# Fitting a nanobody to a phage integrase domain

The surface this nanobody covers is the end of a helix and the loop that follows it, a mix of hydrophobic side chains, exposed backbone and charged groups. It belongs to a phage integrase N-terminal SAM-like domain-containing protein from Bacillaceae.

Target sequence: MTDEEAFKKFERDCLLRNLRPATIKYYRHELAATKNCLLEIGIDKEVVELDQEDIESLILFLKDKIKVVSINTRLRAIKSFFNYLEKNKLLYSKNPTRNIRQLRDRQ

Starting nanobody (VHH): EVQLVESGGGLVQPGGSLRLSCAASGGTFSTSIMGWFRQAPGKEREFVAAIRTSSGNTAYADSVKGRFTISADNSKNTAYLQMNSLKPEDTAVYYCAKSERGRFSDWGQGTLVTVSS

Predicted structure:
């Protein structure tokens, strides 16, 4: 399944759950940004194909580019997307976000 | 062995255009990510643009969005960077790169682009 197909299914699910338009726009924006970051890093995978190591590489890359709060905002969208795929039996492998924690915004 | 050869660099006035080419040999072009990076004197190499050759999906650095267009021709194993509305700050050596196994691992020698009056 391609990202285009998976993102459409996820967005349709959000609509069926009557999520606010701003929430749907947030998901769309953050998933598109994730896809762009994979290209910038050179990870030749669709978002739906990511494993835990890929997510960790994405986090390390983003730490040099954006603030921790923005990284956590993106991770939340990625987690919601993968949780949707897992719940609907659309994942062929383990959910890569299960052991990924939000970053601490300092200490 | 993967080899990448850039061409099309040169001297151009501000507002002008150039088209860079990157001919790839070895490896598999049609299922890869091709990218362009640049390095100005005294600066770190920075990302410019990338394309997934199988889907045509692209990404651009904010500084070049709307001015640069990356493309690929799978029949010629060649990636292109169309650079329009060039500015002095675009002056750099431009490097073609190819990603295999999830990292940009293959790099060209670079081609110099100078934007000056």
């Amino acid at each position: 399944m391609t990202d285009e197909e998976a993102f459409k299914k996820f967005e349709r699910d959000c609509l069926l759950r009557n999520l606010r338009p701003a929430t749907i726009k947030y998901y769309r924006h953050e998933l598109a940004a994730t896809k762009n970051c994979l290209l910038e890093i050179g990870i030749d995978k669709e978002v739906v194909e990511l494993d835990q190591e890929d997510i960790e590489s994405l986090i390390l890359f983003l730490k040099d580019k954006i603030k921790v709060v923005s990284i956590n905002t993106r991770l939340r969208a990625i987690k919601s997307f993968f949780n949707y795929l897992e719940k609907n039996k659309l994942l062929y492998s383990k959910n890569p976000t299960r052991n990924i924690r939000q970053l601490r915004d300092r200490q | 062995e993967v080899q990448l050869v850039e061409s099309g660099g040169g001297l151009v006035q501000p507002g002008g255009s150039l088209r860079l080419s990157c001919a790839a040999s070895g490896g598999t072009f049609s299922t890869s990510i091709m990218g362009w990076f640049r390095q100005a004197p005294g600066k770190e190499r920075e990302f410019v643009a990338a394309i997934r050759t199988s889907s045509g999906n692209t990404a651009y650095a904010d500084s070049v969005k709307g001015r640069f267009t990356i493309s690929a021709d799978n029949s010629k194993n060649t990636a292109y960077l169309q650079m329009n509305s060039l500015k002095p700050e675009d002056t750099a050596v431009y490097y073609c790169a190819k990603s295999e196994r999830g990292r940009f691992s293959d790099w060209g020698q670079g081609t110099l682009v100078t934007v000056s009056s």

Numbering runs sequentially along each chain rather than by an antibody scheme. Every structure and binding effect here comes from computation, not experiment. Each candidate applies one or more swaps to the binder's best design so far, the current lead.

## S99Y

The binder's S99, in CDR3, rests against the target's G42 and hydrogen-bonds to its backbone. Is S99Y neutral for binding?

No, it is predicted to be highly detrimental, and no reliable pose emerges. A tyrosine ring probably needs more room than this spot against the target's loop offers.

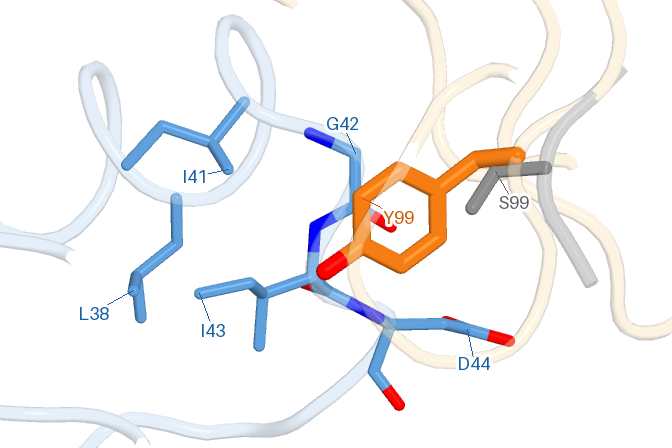
S99Y laid onto the earlier pose near target I41, G42 and D44, with the old side chain gray, the new one orange and target residues blue. The close-ups each come from a single predicted structure, whose polar contacts are dashed; the description keeps to bonds found in a majority of the models.

## F104L

F104, also in CDR3, lies against the target's I41 and G42. Imagine the current lead with only F104L changed: how would affinity compare?

Predicted affinity is far lower, and the binder's placement becomes uncertain. Leucine is still hydrophobic, so the loss may reflect the missing flat ring.

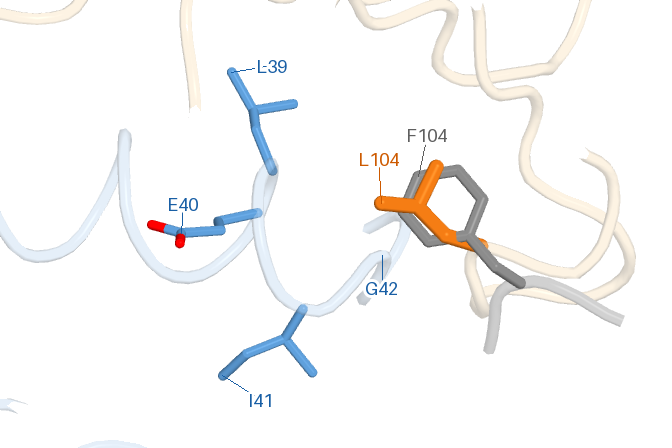
F104L beside target L39, E40, I41 and G42.

## T31S and A50K

T31 in CDR1 grazes the target's D44, while A50 in CDR2 sits against its L39. Does combining T31S and A50K enhance affinity, reduce it or leave it alone?

The pair sharply reduces modelled affinity and leaves no dependable pose. A long, charged lysine could clash with L39, but this candidate cannot separate the swaps.

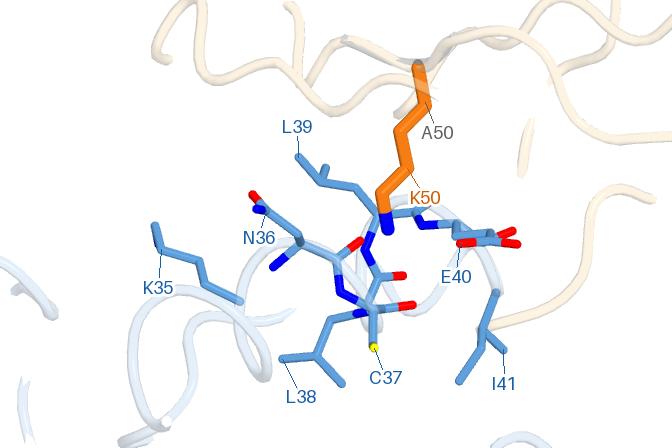
A50K laid onto the earlier pose near target N36, L39 and E40.

## F104M

The binder's F104 covers the target's I41 and G42. Is F104M a neutral change?

No, the prediction is much worse, with no settled binding position. Flexible methionine apparently replaces the ring no better than branched leucine does.

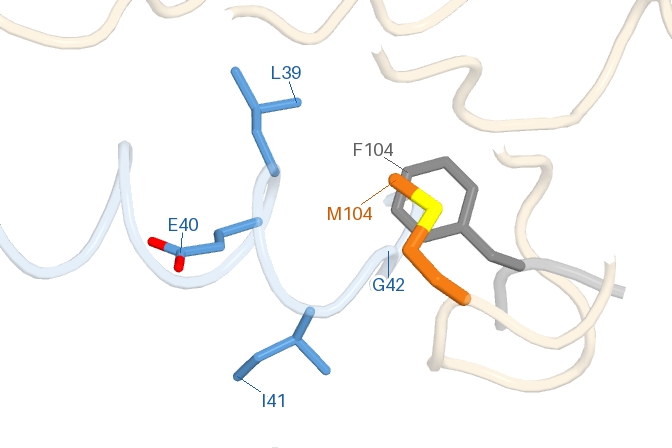
F104M near target L39, E40, I41 and G42.

## R52D

R52 in CDR2 forms a salt bridge with the target's D44, hydrogen-bonds to the K45 backbone and contacts L39, with the like-charged K35 nearby. How would a binder differing only by R52D compare?

Its expected affinity is lower, and its pose is uncertain. Aspartate would put a negative charge near the target's acidic D44 and E46, which likely repel it.

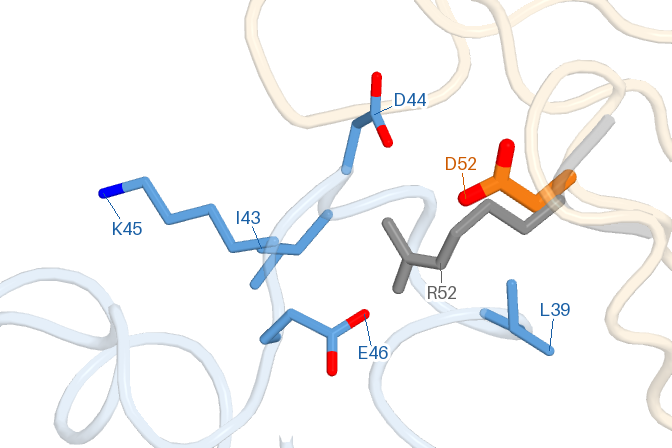
R52D with target L39, D44, K45 and E46.

## I33V

I33 in CDR1 nestles against the target's L39, G42 and D44. Would you class I33V as enhancing, reducing or neutral?

It is predicted to enhance affinity, and it joins the current lead. Valine keeps the same partners, while the binder's R103 loses a backbone hydrogen bond to target G42. The smaller side chain may fit more comfortably, though the contacts do not explain the gain.

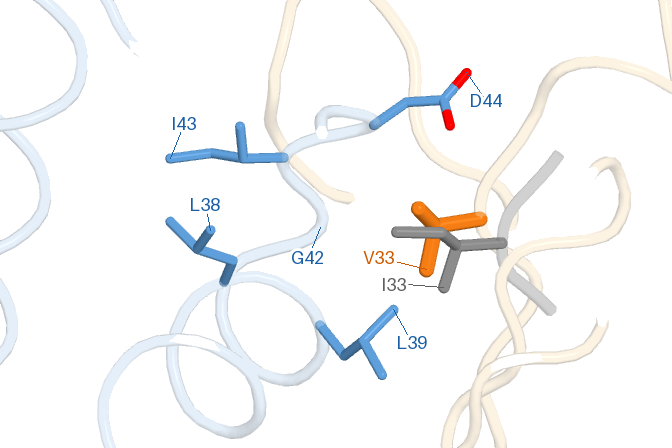
I33V among target L39, G42 and D44.

## R52L and S105A

In the current lead, R52 forms salt bridges with the target's D44, E46 and E49 and leans on K45. S105 in CDR3 has no lasting target contact. Are R52L and S105A together neutral?

No, they are computed to be beneficial, and both carry forward. L52 rests against D44, and A105 stays clear of the target. The salt bridges seem dispensable, perhaps because exposed charges are nearly as well satisfied by water, but neither swap can take sole credit.

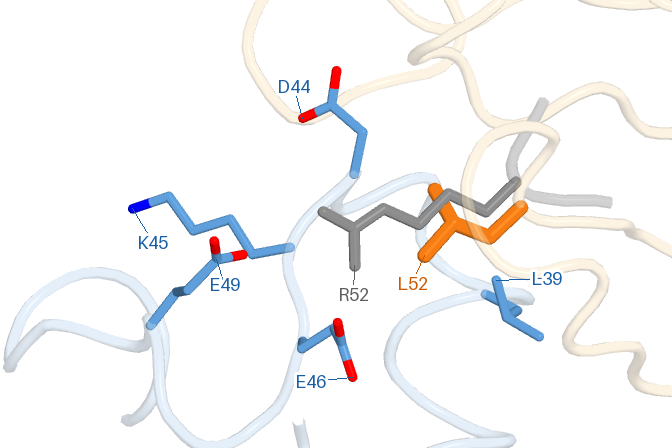
R52L near target D44, K45, E46 and E49.

## G102Y and F104L

G102 in CDR3 skims the target from I41 to D44, and F104 lies on I41 and G42. Picture the current lead with G102Y and F104L: how does it compare?

Modelled affinity falls steeply, with no trustworthy pose. F104L did similar damage alone in the starting design, so the effect of tyrosine at 102 remains unknown.

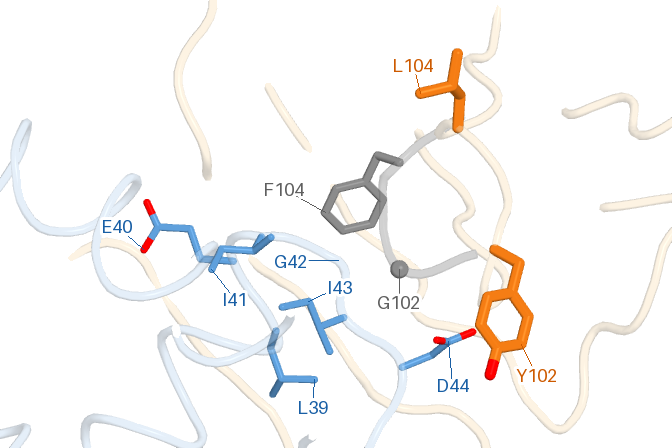
G102Y and F104L laid onto the earlier pose along target L39 to D44.

## T31S

The binder's T31 only brushes the target's D44. Is T31S by itself enhancing, reducing or neutral?

It is neutral in the prediction, so the current lead stays. Serine brushes D44 just as lightly, suggesting that threonine's methyl group matters little. This points to A50K as the likelier cause of the earlier pair's loss.

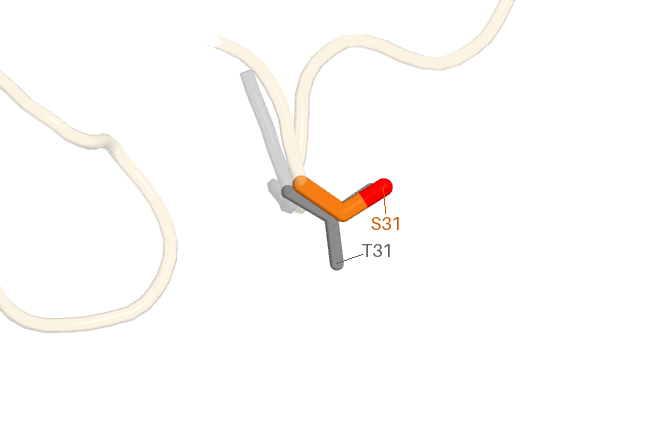
T31S, with no target residue close enough to be drawn.

## F104Y

The ring of the binder's F104 meets the target's I41 and G42. Is F104Y neutral for binding?

No, it is predicted to be beneficial and enters the current lead. Y104 keeps that packing and adds a hydrogen bond to the backbone of target L39. Carbonyls at a helix end often lack partners, which may be why a hydroxyl suits this spot.

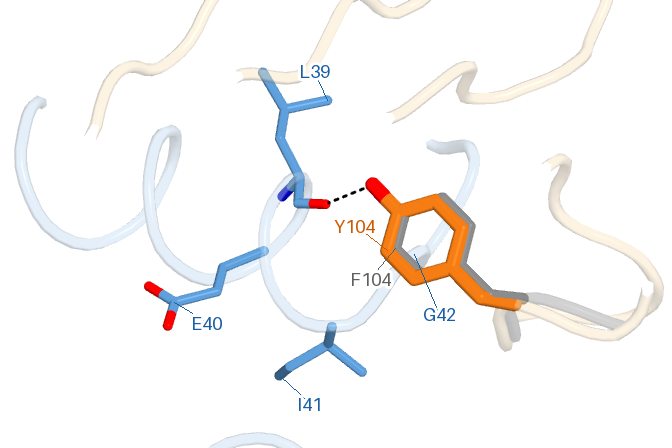
F104Y against target L39, I41 and G42.

## T31R and N57H

T31 lightly touches the target's D44, and N57 in CDR2 just reaches its D3, K35, L39 and E46. How would affinity compare with both T31R and N57H in place?

Expected affinity is roughly unchanged, and neither swap is kept. R31 still only grazes D44, while H57 settles onto K35 and L39 and hydrogen-bonds to the target's N36. Those new contacts may be too modest to matter, or the swaps may offset each other.

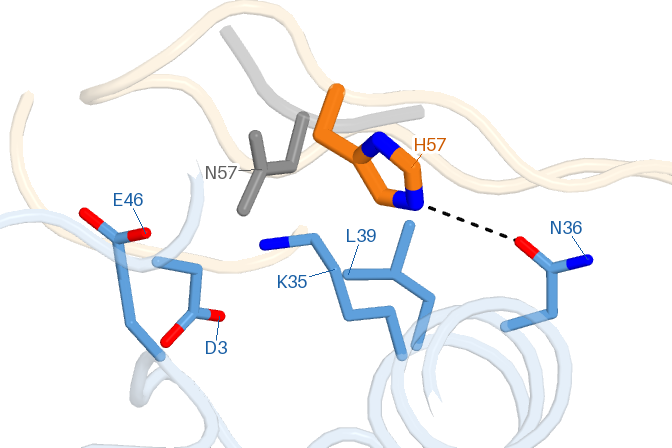
N57H near target D3, K35, N36 and L39.

## G102N and Y104V

G102 skirts the target's loop, while Y104 covers I41 and G42 and bonds to the L39 backbone. Is the pairing of G102N and Y104V enhancing, reducing or neutral?

It greatly reduces computed affinity, and the pose is unresolved. Valine offers neither ring nor hydroxyl, a plausible cause, although asparagine may contribute.

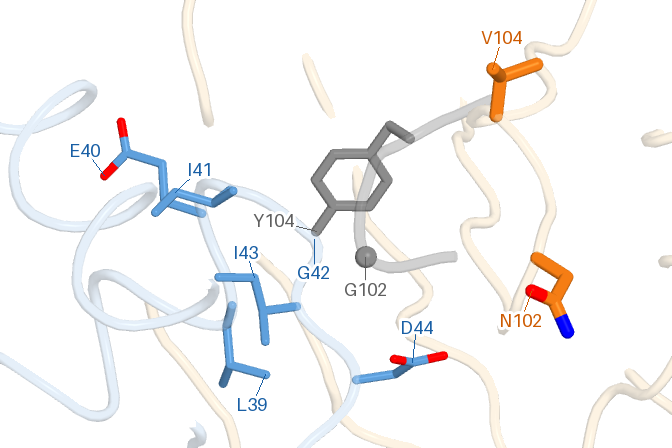
Y104V and G102N laid onto the earlier pose beside target L39 to D44.

## G102P

The binder's G102 makes glancing contact with target I41 through D44. Is G102P a neutral swap?

No, it is modelled as detrimental. Proline grazes only G42 and I43. The binder's S99 loses its packing on G42, and R103 loses its backbone hydrogen bond to G42, which the current lead has regained. Rigid proline probably bends CDR3 away from a shape that glycine allows.

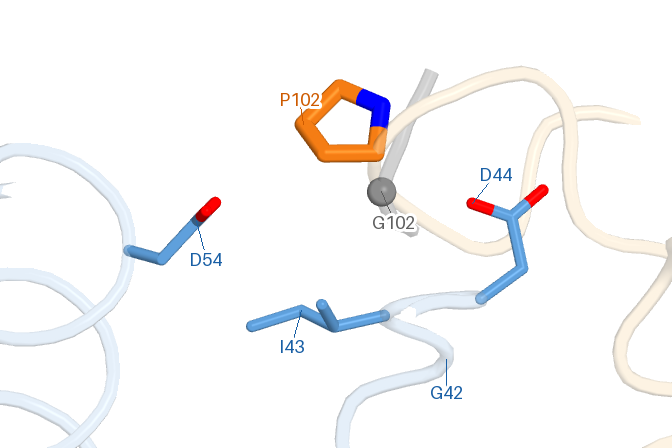
G102P near target G42, I43 and D44.

## S99R

The binder's S99 is tucked against the target's G42. Suppose only S99R is changed: what happens to affinity?

Predicted affinity drops a long way, and no convincing pose remains. Arginine might have paired with the target's nearby D44, but as with tyrosine, its bulk seems to count for more.

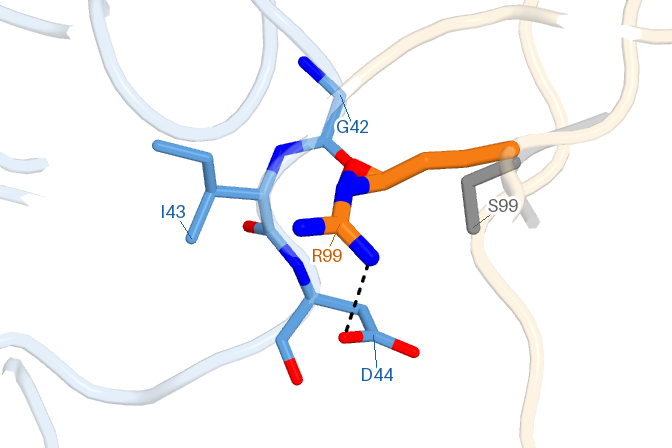
S99R beside target G42, I43 and D44.

## R103I

R103 in CDR3 forms a backbone-to-backbone hydrogen bond with the target's G42. Would you call R103I enhancing, reducing or neutral?

It is computed to reduce affinity. I103 hardly reaches G42, whose backbone now bonds to the binder's S99 and G102 instead. Isoleucine branches close to the main chain and may shift CDR3 into a less favorable arrangement despite those new bonds.

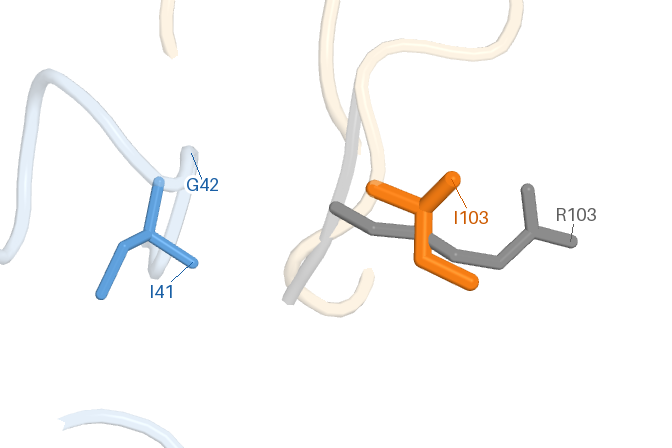
R103I near target I41 and G42.

## Y104I

The binder's Y104 lies across target I41 and G42 and hydrogen-bonds to the L39 backbone. Is Y104I neutral?

No, it is predicted to be severely detrimental, leaving the binder without a clear pose. Like leucine and methionine, isoleucine suggests that hydrophobicity cannot stand in for an aromatic ring here.

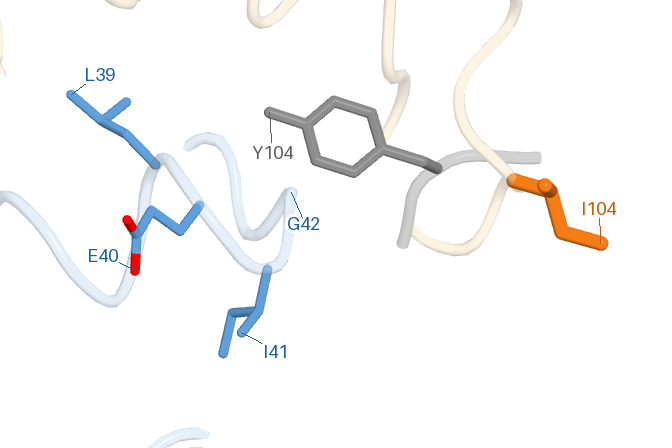
Y104I with target L39, E40, I41 and G42.

## L52R and S99R

The binder's L52 rests on the target's D44, and S99 on its G42. How would a version carrying L52R and S99R compare with the current lead?

Its modelled affinity is much lower, with no reliable placement. S99R alone causes a large loss, so this says little about restoring arginine at 52, beyond its failure to rescue the design.

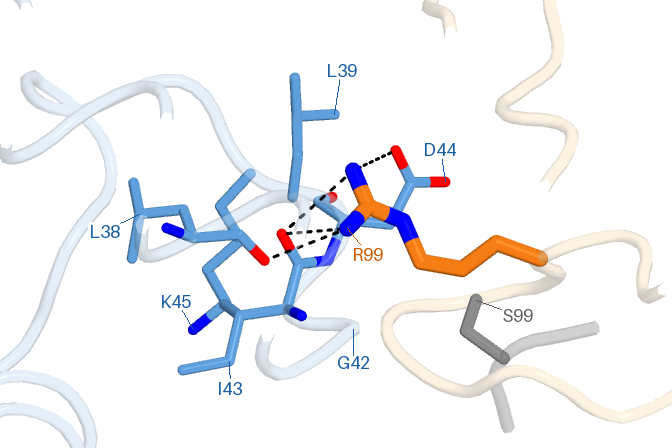
S99R near target L39, G42, D44 and K45.

## N57W

The binder's N57 sits just within reach of the target's D3, K35, L39 and E46. Is N57W enhancing, reducing or neutral?

It enhances predicted affinity and becomes part of the current lead. W57 spreads over target D3, F7, A32, K35 and L39 and hydrogen-bonds to N36. The binder's L52 also gains contact with L39, and S99 with D44. The broad indole likely covers helical surface that asparagine and histidine are too small to span.

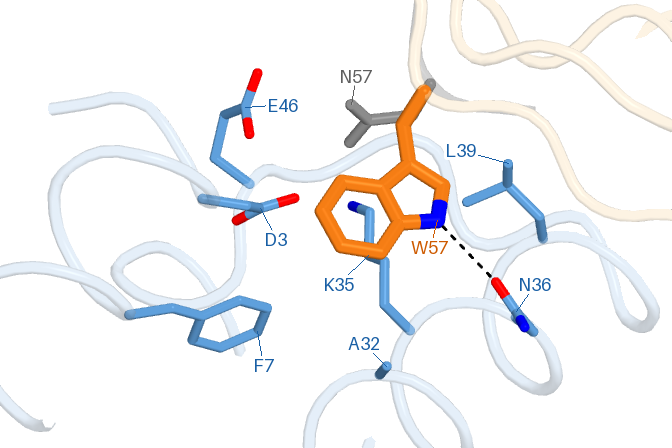
N57W among target D3, F7, A32, K35, N36 and L39.

## What this target wants from a binder

The best design overall carries I33V, R52L, N57W, F104Y and S105A. It is predicted to bind far better than the start, with a confidently modelled interface.

Final sequence: EVQLVESGGGLVQPGGSLRLSCAASGGTFSTSVMGWFRQAPGKEREFVAAILTSSGWTAYADSVKGRFTISADNSKNTAYLQMNSLKPEDTAVYYCAKSERGRYADWGQGTLVTVSS

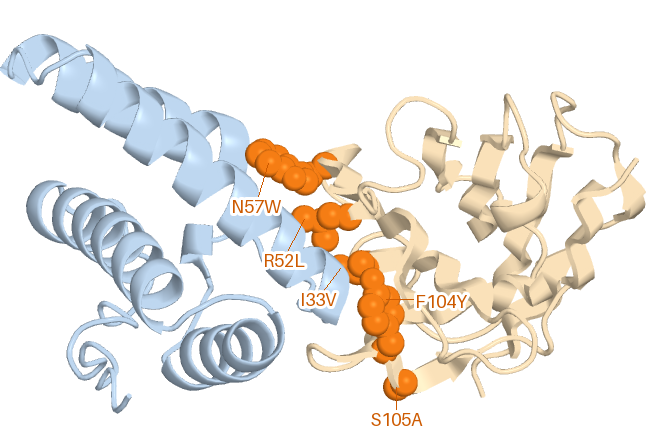
The final complex, with the target pale blue, the binder pale orange and side chains that differ from the start as orange spheres.

The predictions favor surrounding the target's L39 with compact, uncharged side chains: the binder's V33, A50, L52 and A59. Framework F47 rests on the neighboring target E40. Salt bridges from position 52 appear unnecessary, although leucine arrives there only together with S105A.

They also favor aromatic rings that can donate a hydrogen bond. Tryptophan at binder position 57 covers the target's helices and reaches N36, while tyrosine at 104 covers I41 and G42 and reaches the L39 backbone.

Against the target's G42 loop, the models prefer a close-fitting CDR3: small serine at 99, which ends up hydrogen-bonded to target D44, glycine at 102, and arginine at 103, bonding through its backbone. Position 31 looks tolerant.

The predictions argue against bulk at binder position 99, aliphatic side chains at 104, aspartate at 52, proline at 102, isoleucine at 103 and probably lysine at 50.